The starting design is a nanobody set against the NTP pyrophosphohydrolase MazG-like domain-containing protein from the Terrabacteria group.

Target sequence: MGKADELAFPNAMRTIQDFQAFHRWLDEKNSFNTDIFLNMTLLSGEVGEVAQVLKKVHWLTESERTSGEPAIPIEEALAQNRENLGQELADCLAYIFKLANYTGVDLQEAYLQKMETNMHRTWKVSKQEDEPAK

Starting nanobody: QVQLQESGGGLVQAGGSLRLSCAASGNIYDLFLMGWYRQAPGKEREFVAAITESGSTNYADSVKGRFTISRDNAKNTVYLQMNSLKPEDTAVYYCASPFGEYWGQGTQVTVSS

Predicted complex (target, then binder):
Amino acid sequence: MGKADELAFPNAMRTIQDFQAFHRWLDEKNSFNTDIFLNMTLLSGEVGEVAQVLKKVHWLTESERTSGEPAIPIEEALAQNRENLGQELADCLAYIFKLANYTGVDLQEAYLQKMETNMHRTWKVSKQEDEPAK
Amino acid sequence: QVQLQESGGGLVQAGGSLRLSCAASGNIYDLFLMGWYRQAPGKEREFVAAITESGSTNYADSVKGRFTISRDNAKNTVYLQMNSLKPEDTAVYYCASPFGEYWGQGTQVTVSS
């Protein structure tokens, strides 16, 4: 015993800025590959994992399942998969913080500026007509 | 490589106040999260308070409302203001880097009843 990593270090991280700083530290310690095109590919993979979990949730709620088992309510299907869904969403979030670091983006500032703009918009039934082409 | 140097410990009467300082130098990535731990004689080292470079904080339940952690990023210095001190606060106080990777030498705080 002598290494401080054997002691509980309470999580003081609460903001997007804190999480970006944590990922800078983690990258430094592990010498992760910082290539932005590779990391965007890895993020896309994690989005695919989220989609796979949600596909399973949808399958559980189908009134006619090929397995022969009865459909379950969506709230139950979500509950059965909440831990896995949380893990995959957290992986997506981690890659977003890493990409922001590698591209020099202050994500907290960017998010707040974008949301301020959104708060002054009038939403229509079709959101696509109100957003810039991307 | 991070170097941490604590100061400000001493003897104080119960109900009194004391302010600890930790001067830090080294790799800026290792300074994003700094904190204080303490170790009383015969006990395990325990968490006291932590602060991020953005100013987010966390405190052990035993010190909430009595201790305040702060930092001056320009000086790379972290402070622990300890008010309403109790004999139970008697310990060696250590400054630590993220997740306790680096430690200072410790500074003794003694609270007399």
């Amino acid at each position: 015993m002598g290494k401080a990593d054997e002691l509980a270090f309470p999580n003081a991280m609460r903001t997007i800025q804190d999480f970006q700083a944590f990922h800078r530290w983690l990258d430094e310690k592990n010498s992760f590959n910082t290539d932005i095109f590779l990391n965007m590919t890895l993020l896309s993979g994690e989005v695919g994992e989220v989609a796979q979990v949600l596909k399973k949730v949808h399958w559980l709620t189908e009134s006619e399942r090929t397995s022969g088992e009865p459909a379950i309510p969506i709230e139950e299907a979500l509950a059965q998969n909440r831990e896995n869904l949380g893990q995959e969403l957290a992986d997506c979030l981690a890659y977003i913080f890493k990409l922001a670091n590698y591209t020099g983006v202050d994500l907290q500032e960017a998010y707040l500026q974008k949301m301020e703009t959104n708060m002054h918009r009038t939403w229509k039934v079709s959101k696509q007509e109100d957003e810039p082409a991307k | 490589q991070v170097q941490l140097q604590e100061s400000g410990g001493g003897l104080v009467q119960a109900g009194g106040s004391l302010r600890l300082s930790c001067a830090a130098s080294g790799n800026i990535y290792d300074l994003f999260l700094m904190g204080w731990y303490r170790q009383a004689p015969g006990k395990e080292r325990e968490f006291v308070a932590a602060i991020t470079e953005s100013g987010s904080t966390n405190y052990a339940d035993s010190v909430k409302g009595r201790f305040t952690i702060s930092r001056d990023n320009a000086k790379n210095t972290v402070y622990l203001q300890m008010n309403s001190l109790k004999p139970e606060d008697t310990a060696v106080y250590y400054c630590a880097s993220p997740f306790g990777e680096y430690w200072g030498q410790g500074t003794q705080v003694t609270v007399s009843s």

Numbering runs sequentially along each chain, without an antibody scheme. All structures and binding effects here are computed, not measured.

The nanobody covers the target's N-terminal loop and the helix after it. Binder Leu33, Tyr37, Ala50 and Phe99 surround target Phe9 in the loop, while binder Phe32 lies against Ala21, Phe22 and Trp25 on the helix. In CDR2, Thr52, Ser54 and Ser56 hydrogen-bond to target Asp18. Binder Asp30 and Glu101 form salt bridges with target Lys29.

Each design is compared with the reference, the best design so far, which is initially the starting nanobody.

## Design 1

Is the variant with p.Ala50Ile and p.Asn58Leu worse at binding than the reference?

Result: Yes, it is predicted to be far worse. In the reference, these CDR2 residues rest against target Phe9 and Ala12, respectively. The variant cannot be placed reliably on the target. Isoleucine may crowd Phe9, or leucine may suit a polar position poorly, but the two effects cannot be separated.

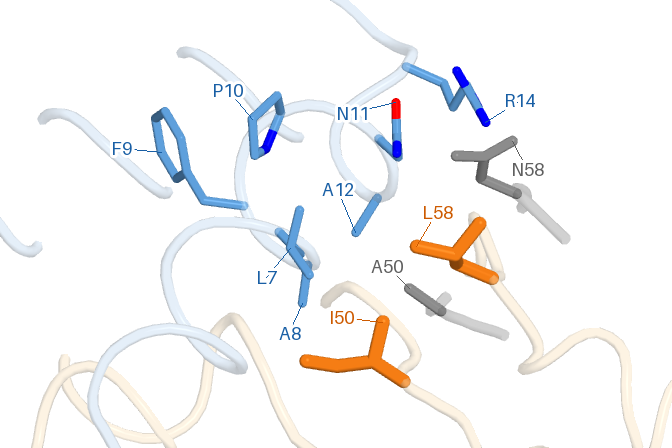
Binder p.Ala50Ile and p.Asn58Leu near target Phe9 and Ala12, with old side chains gray, new ones orange and target residues blue. The close-ups each come from a single predicted structure, whose polar contacts are dashed; the description keeps to bonds found in a majority of the models.

## Design 2

Are p.Gly35Glu and p.Phe99Asp harmful or helpful to the complex?

Result: Harmful, by prediction. In CDR3, Phe99 contacts target Phe9, Phe22 and Trp25, whereas aspartate keeps only Trp25. In CDR1, Gly35 grazes target Phe9, but glutamate finds no stable partner. The nanobody shifts, and its Tyr37 and Ala50 lose Phe9. This greasy patch probably resists having two negative charges placed beside it.

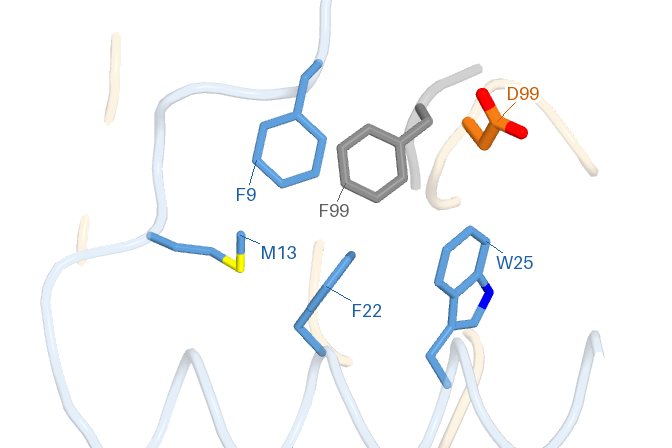
Binder p.Phe99Asp with target Phe9, Phe22 and Trp25.

## Design 3

Does binding get worse or better with p.Leu33Ile and p.Pro98Gly?

Result: Better, most likely. Isoleucine in CDR1 keeps leucine's contact with target Phe9. Pro98 only brushes target Phe9 and Trp25, and glycine brushes just Trp25. The gains lie nearby: binder Tyr37 now packs against target Ala8, and binder Phe99 reaches Leu7 and Met13. A more flexible CDR3 or isoleucine's different branching may let these neighbours settle. This design becomes the reference.

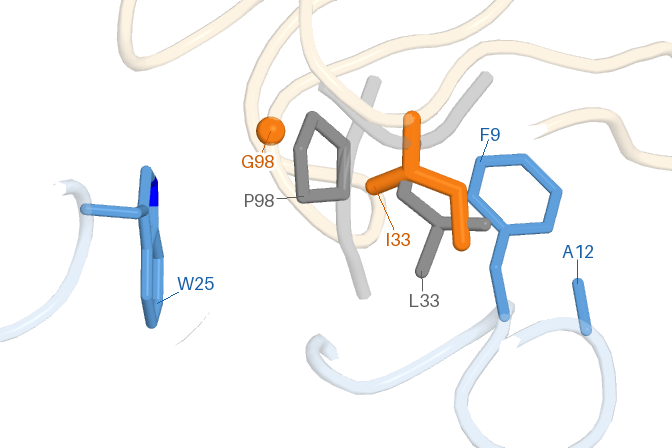
Binder p.Leu33Ile and p.Pro98Gly with target Phe9, Ala12 and Trp25.

## Design 4

Are p.Ile33Leu and p.Asn58Gly expected to be affinity-enhancing or affinity-reducing?

Result: Expected to be reducing. The restored leucine still meets target Phe9, but glycine hardly reaches target Asn11 and Ala12, where asparagine sits snugly. Binder Phe47 gains target Ala8, while binder Phe99 loses Leu7. Removing the side chain at 58 plausibly costs packing, though the reversion may also contribute.

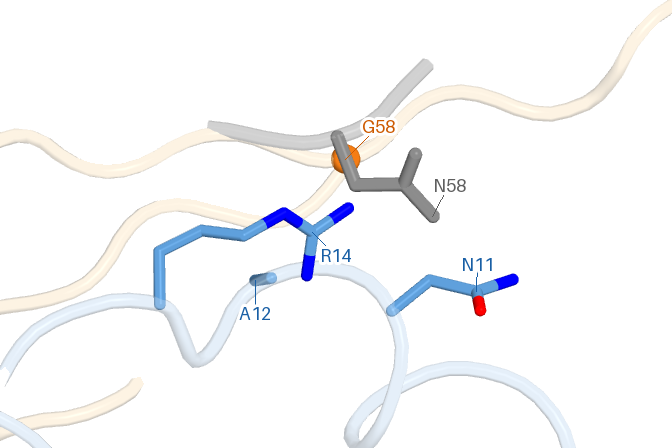
Binder p.Asn58Gly with target Asn11, Ala12 and Arg14.

## Design 5

Would you expect p.Ser97Thr and p.Tyr102Ile to help this binder engage the target?

Result: No, they should hinder engagement. Both CDR3 positions are marginal: residue 97 skims target Phe9 before and after, and isoleucine gives up tyrosine's faint contact with target Lys29. Yet binder Tyr37, Ala96 and Phe99 lose their packing on target Ala8, Phe9 and Leu7, respectively. The β-branched side chains may reshape CDR3.

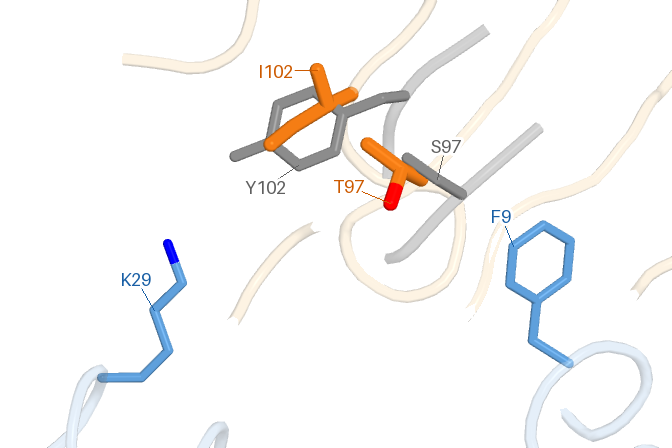
Binder p.Ser97Thr and p.Tyr102Ile with target Phe9 and Lys29.

## Design 6

True or false: p.Asn58Asp with p.Phe99Ala strengthens binding.

Result: False; predicted binding is essentially unchanged. Alanine loses target Met13 and Phe22 but keeps Leu7 and Trp25, and its backbone hydrogen-bonds to that of Ala8. Aspartate retains target Asn11 and Ala12 and adds a salt bridge to Arg14. Binder Glu53 also pairs with target Arg24. The polar gains may offset the missing ring. Neither change is kept.

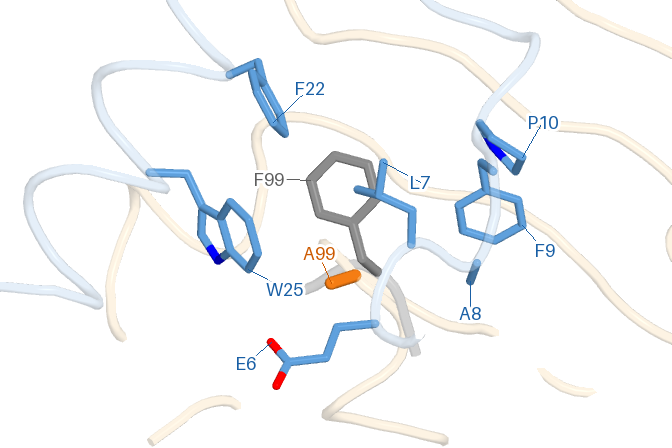
Binder p.Phe99Ala with target Leu7, Ala8, Phe22 and Trp25.

## Design 7

Is the variant with p.Ser56Val and p.Phe99Ala worse at binding than the reference?

Result: Yes, much worse in the model, which finds no dependable pose. Ser56 normally lies against target Arg14 and hydrogen-bonds to Asp18, a bond valine's side chain cannot make. Since Ala99 is tolerated alongside Asp58, suspicion falls on the lost hydroxyl, perhaps compounded by the lost ring.

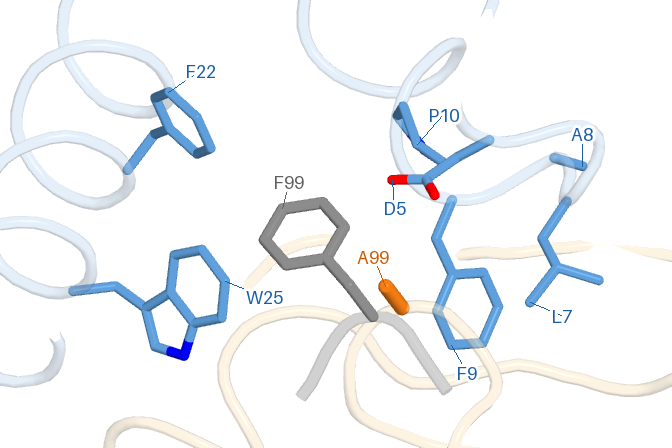
Binder p.Phe99Ala with target Leu7, Phe9, Phe22 and Trp25.

## Design 8

Are p.Asp30Glu and p.Thr57Gly harmful or helpful to the complex?

Result: They are computed to be harmful. Glutamate preserves aspartate's hydrogen bond to target Trp25 and salt bridge to Lys29. Residue 57 only skims the target loop either way. Farther off, binder Tyr37, Ala96 and Phe99 lose packing on target Ala8, Phe9 and Met13, respectively. The changed residues' own contacts do not explain the decline.

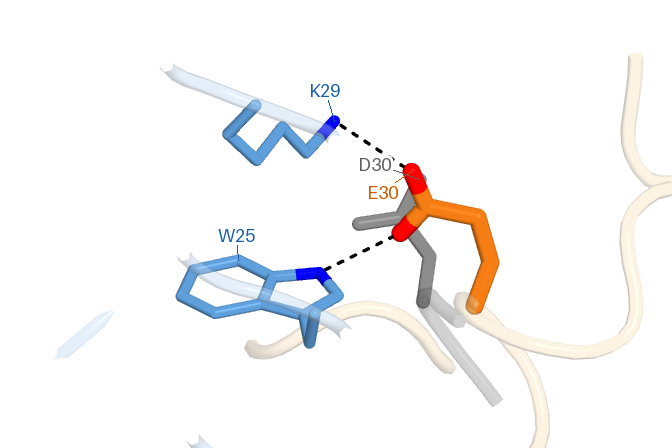
Binder p.Asp30Glu with target Trp25 and Lys29.

## Design 9

Does binding get worse or better with p.Tyr29Thr and p.Asn58Asp?

Result: Better, in all likelihood. In CDR1, tyrosine lies against target Arg24 and Glu28, while the smaller threonine meets Trp25 and Glu28. Aspartate keeps asparagine's packing on target Asn11 and Ala12, this time without an Arg14 salt bridge. Binder Asp30 ends up near the like-charged target Glu28, apparently a bearable cost. Threonine may fit the helix better, though neither change is tested alone. This design becomes the reference.

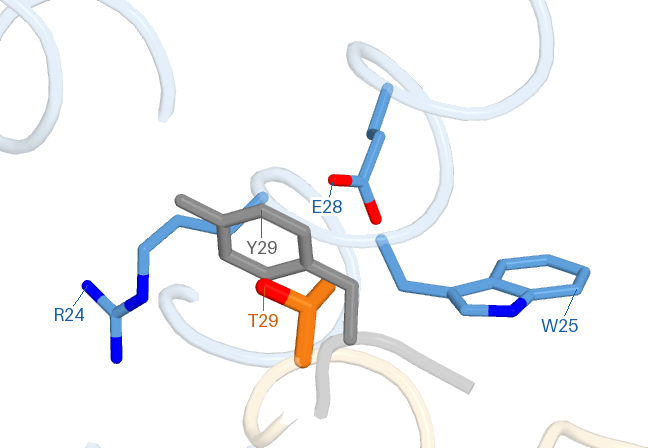
Binder p.Tyr29Thr with target Arg24, Trp25 and Glu28.

## Design 10

Are p.Ser54Val and p.Ala96Ile expected to be affinity-enhancing or affinity-reducing?

Result: Expected to be reducing. Valine gives up serine's hydrogen bonds to target Thr15 and Asp18. Ala96, at the base of CDR3, contacts target Phe9, but isoleucine makes no lasting contact here. Binder Ile33 trades target Phe9 for Pro10, and binder Tyr37 lets go of Ala8. Disturbing the polar and hydrophobic sites together may be too much.

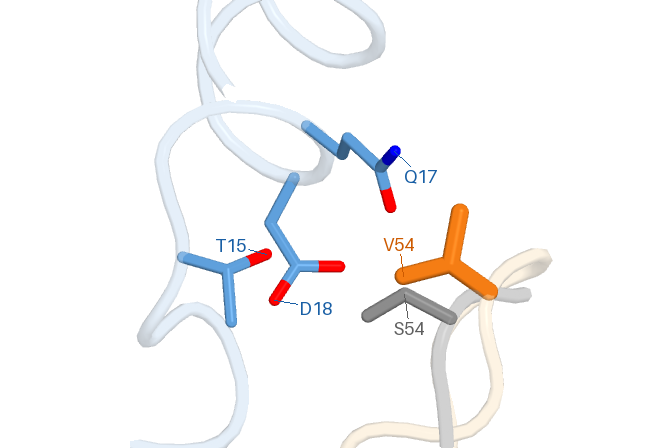
Binder p.Ser54Val with target Thr15, Gln17 and Asp18.

## Design 11

Would you expect p.Asp58Ile and p.Gly100Ile to help this binder engage the target?

Result: No, they should hinder it. Ile58 covers target Asn11 and Ala12 as aspartate does. Ile100 packs against target Glu6 and Phe9, where glycine makes little contact with anything. However, neighbouring binder Phe99 loses target Leu7 and its backbone hydrogen bond to Ala8. The added bulk may displace the target loop.

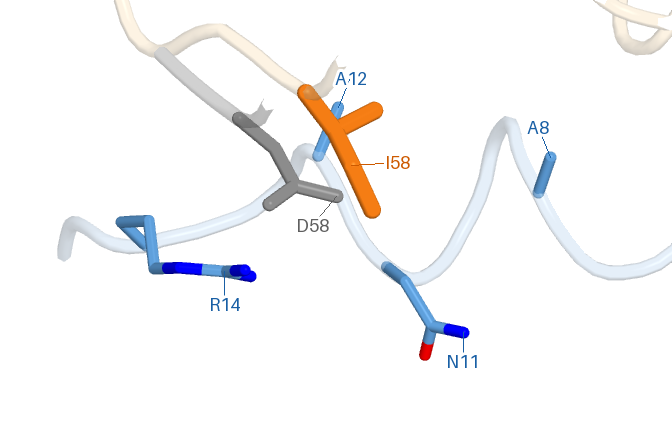
Binder p.Asp58Ile with target Asn11, Ala12 and Arg14.

## Design 12

True or false: p.Ser54Val with p.Phe99Met strengthens binding.

Result: False; modelled binding stays about level. Valine again loses the bonds to target Thr15 and Asp18. Methionine keeps target Leu7, Trp25 and the Ala8 backbone bond, but drops Phe9, Met13 and Phe22. A salt bridge from binder Glu53 to target Arg24 may compensate, although it also appears in design 10. The reference stays.

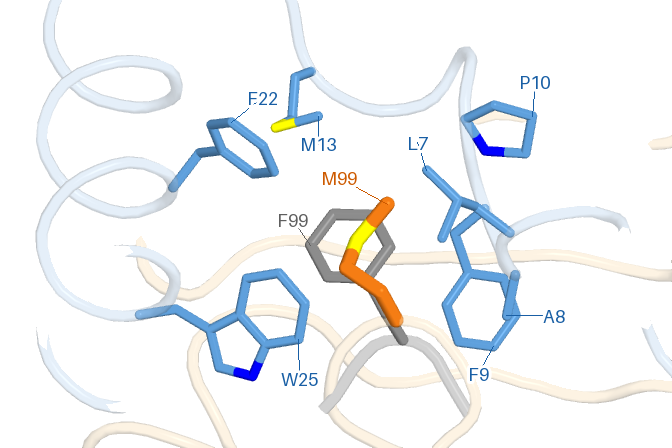
Binder p.Phe99Met with target Leu7, Ala8, Phe9 and Trp25.

## Design 13

Is the variant with p.Ser54Asn and p.Asp58Pro worse at binding than the reference?

Result: Yes, predicted binding is far worse, and no convincing pose emerges. The changes replace the serine bonded to target Thr15 and Asp18 and the aspartate resting on Asn11 and Ala12. Position 54 can accept valine, so proline, which restricts the backbone and lacks an amide hydrogen, is the likelier cause. Asparagine's share remains unknown.

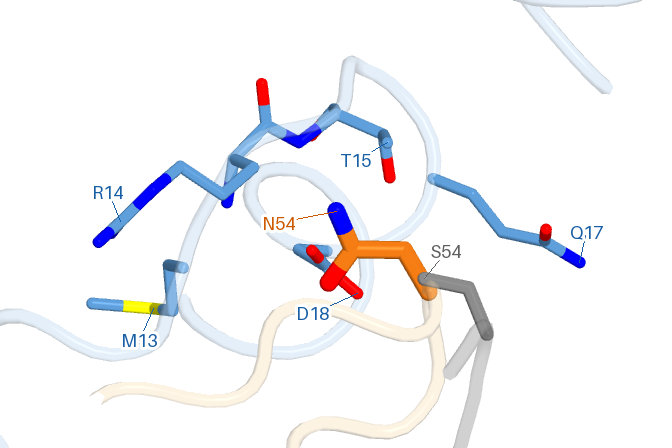
Binder p.Ser54Asn overlaid on the reference pose, with target Thr15, Gln17 and Asp18.

## Design 14

Are p.Thr57Tyr and p.Ala96Ile harmful or helpful to the complex?

Result: Neither; they are predicted to be roughly neutral. Like threonine, tyrosine only grazes target Ala12 and Arg14, so its ring probably points away. Isoleucine here keeps alanine's contact with target Phe9. Binder Tyr37 loses its hydrogen bond to target Ala8, and binder Phe99 loses Phe9, with little apparent cost. The reference stays.

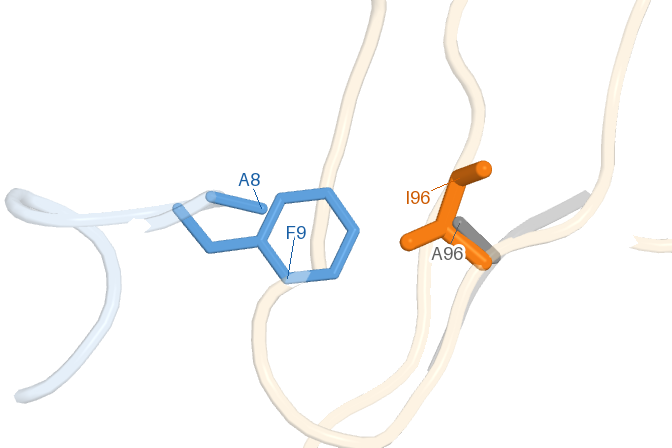
Binder p.Ala96Ile with target Ala8 and Phe9.

## Design 15

Does binding get worse or better with p.Ala96Ile and p.Phe99Met?

Result: Most likely neither. Both new residues contact target Phe9. Methionine also holds target Leu7, Trp25 and the Ala8 backbone bond, while giving up Met13 and Phe22. Binder Glu53 gains target Arg24, and binder Glu101 gains Trp25. The patch seems to accept this exchange of hydrophobic groups without benefiting, and the reference stays.

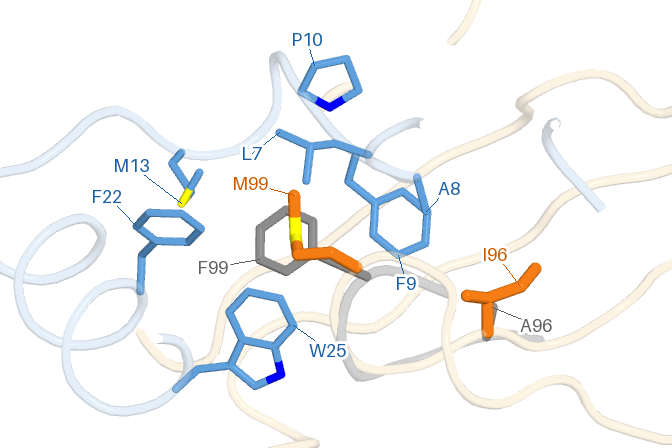
Binder p.Ala96Ile and p.Phe99Met with target Leu7, Phe9 and Trp25.

## Design 16

Are p.Thr57Tyr and p.Phe99Met expected to be affinity-enhancing or affinity-reducing?

Result: Expected to be neither. Tyr57 hydrogen-bonds to target Arg14 through its backbone, which needs no ring. Of phenylalanine's partners on the target, methionine retains only Phe9 and Trp25. Binder Tyr37 moves from target Ala8 and Phe9 to Leu7. The contacts do not fully explain why these losses are tolerated. The reference stays.

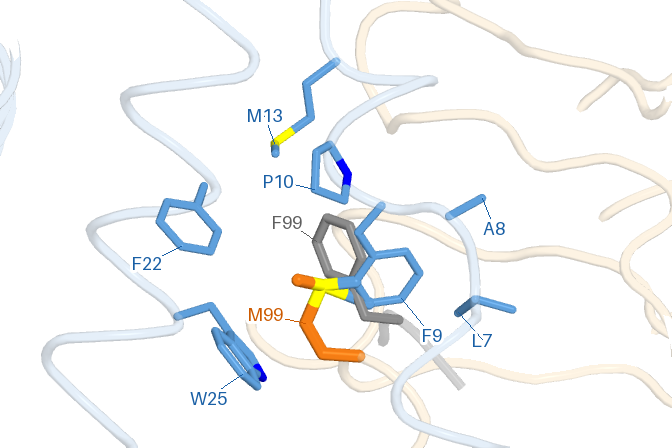
Binder p.Phe99Met with target Phe9, Phe22 and Trp25.

## Design 17

Would you expect p.Ile33Tyr and p.Asp58Met to help this binder engage the target?

Result: No, they should hinder engagement. Tyrosine keeps target Phe9, adds Ala12 and Met13, and hydrogen-bonds to the backbone of Pro10 and Ala12. Methionine swaps target Asn11 for Pro10. Meanwhile, binder Phe99 loses target Leu7 and the Ala8 backbone bond. The larger residues may gain their contacts by pulling the target loop out of a better arrangement.

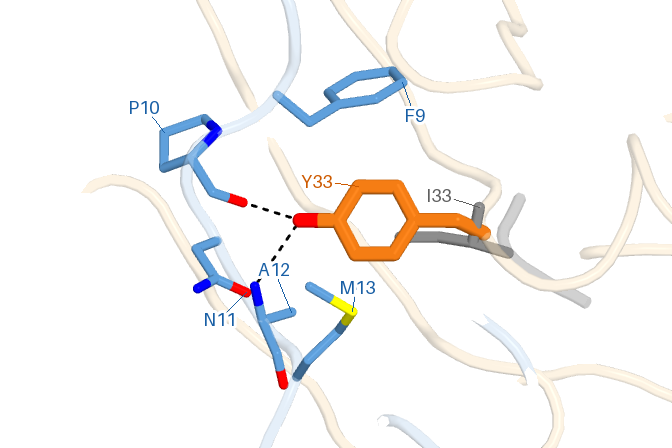
Binder p.Ile33Tyr with target Phe9, Pro10, Ala12 and Met13.

## Design 18

True or false: p.Ile33Trp with p.Phe99Met strengthens binding.

Result: False; predicted binding gets weaker. Tryptophan meets target Pro10 instead of Phe9, and methionine loses target Leu7, Met13 and the Ala8 backbone bond. Binder Tyr37 and Phe47 also lose target Phe9. Because Met99 appears in several neutral designs, the bulky tryptophan is the likelier cause.

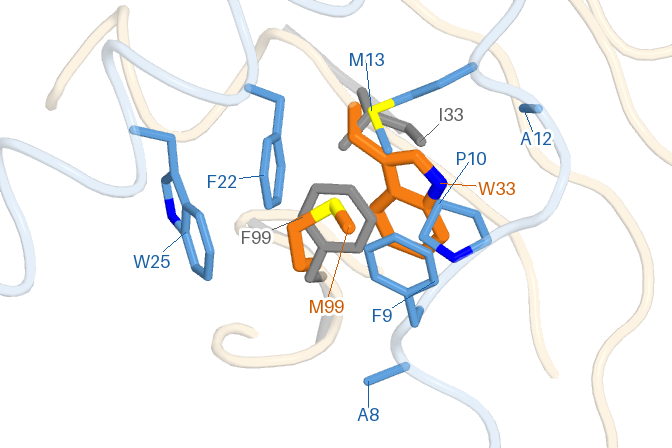
Binder p.Ile33Trp and p.Phe99Met with target Phe9, Pro10 and Trp25.

## What the target wants

The best design overall is design 9, carrying p.Tyr29Thr, p.Leu33Ile, p.Asn58Asp and p.Pro98Gly. It is predicted to bind better than the start, with moderate confidence in its modelled interface.

Final nanobody: QVQLQESGGGLVQAGGSLRLSCAASGNITDLFIMGWYRQAPGKEREFVAAITESGSTDYADSVKGRFTISRDNAKNTVYLQMNSLKPEDTAVYYCASGFGEYWGQGTQVTVSS

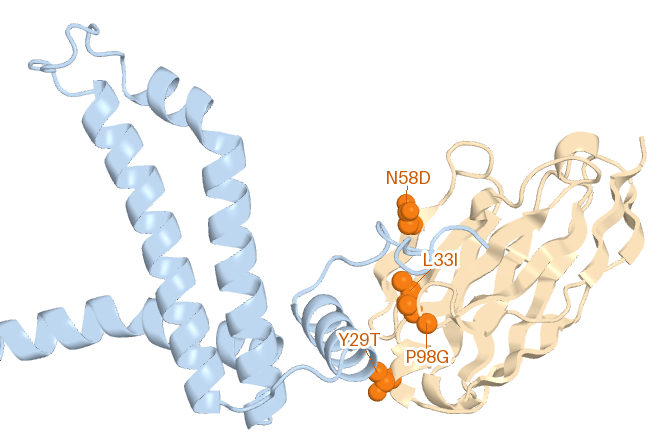
The whole final complex, with the target pale blue, the binder pale orange and side chains that differ from the start as orange spheres.

The predictions favor a hydrophobic pocket for target Phe9, built from binder Ile33, Tyr37, Phe47, Ala50, Ala96 and Phe99, with Tyr37 and Phe99 also hydrogen-bonding to the target's Ala8 backbone. Binder position 33 does best with isoleucine, position 99 accepts phenylalanine or methionine, and glycines at 98 and 100 probably give CDR3 room.

On the target helix, they favor binder Phe32 and compact Thr29 against Trp25, Asp30 hydrogen-bonded to it, and Glu101 paired with Lys29. Target Asp18 is served by the hydroxyls of binder Thr52, Ser54 and Ser56, of which Ser54 can sometimes be spared. Binder position 58 does best with a short polar side chain, aspartate or asparagine.

Since the changes come in pairs, the cautions are inferences. The predictions argue against acidic residues beside target Phe9, large rings at binder position 33, added bulk at 50 or 100, losing the hydroxyl at 56, and glycine, proline or hydrophobic residues at 58. Extra contacts at one position can come with poorer packing around it.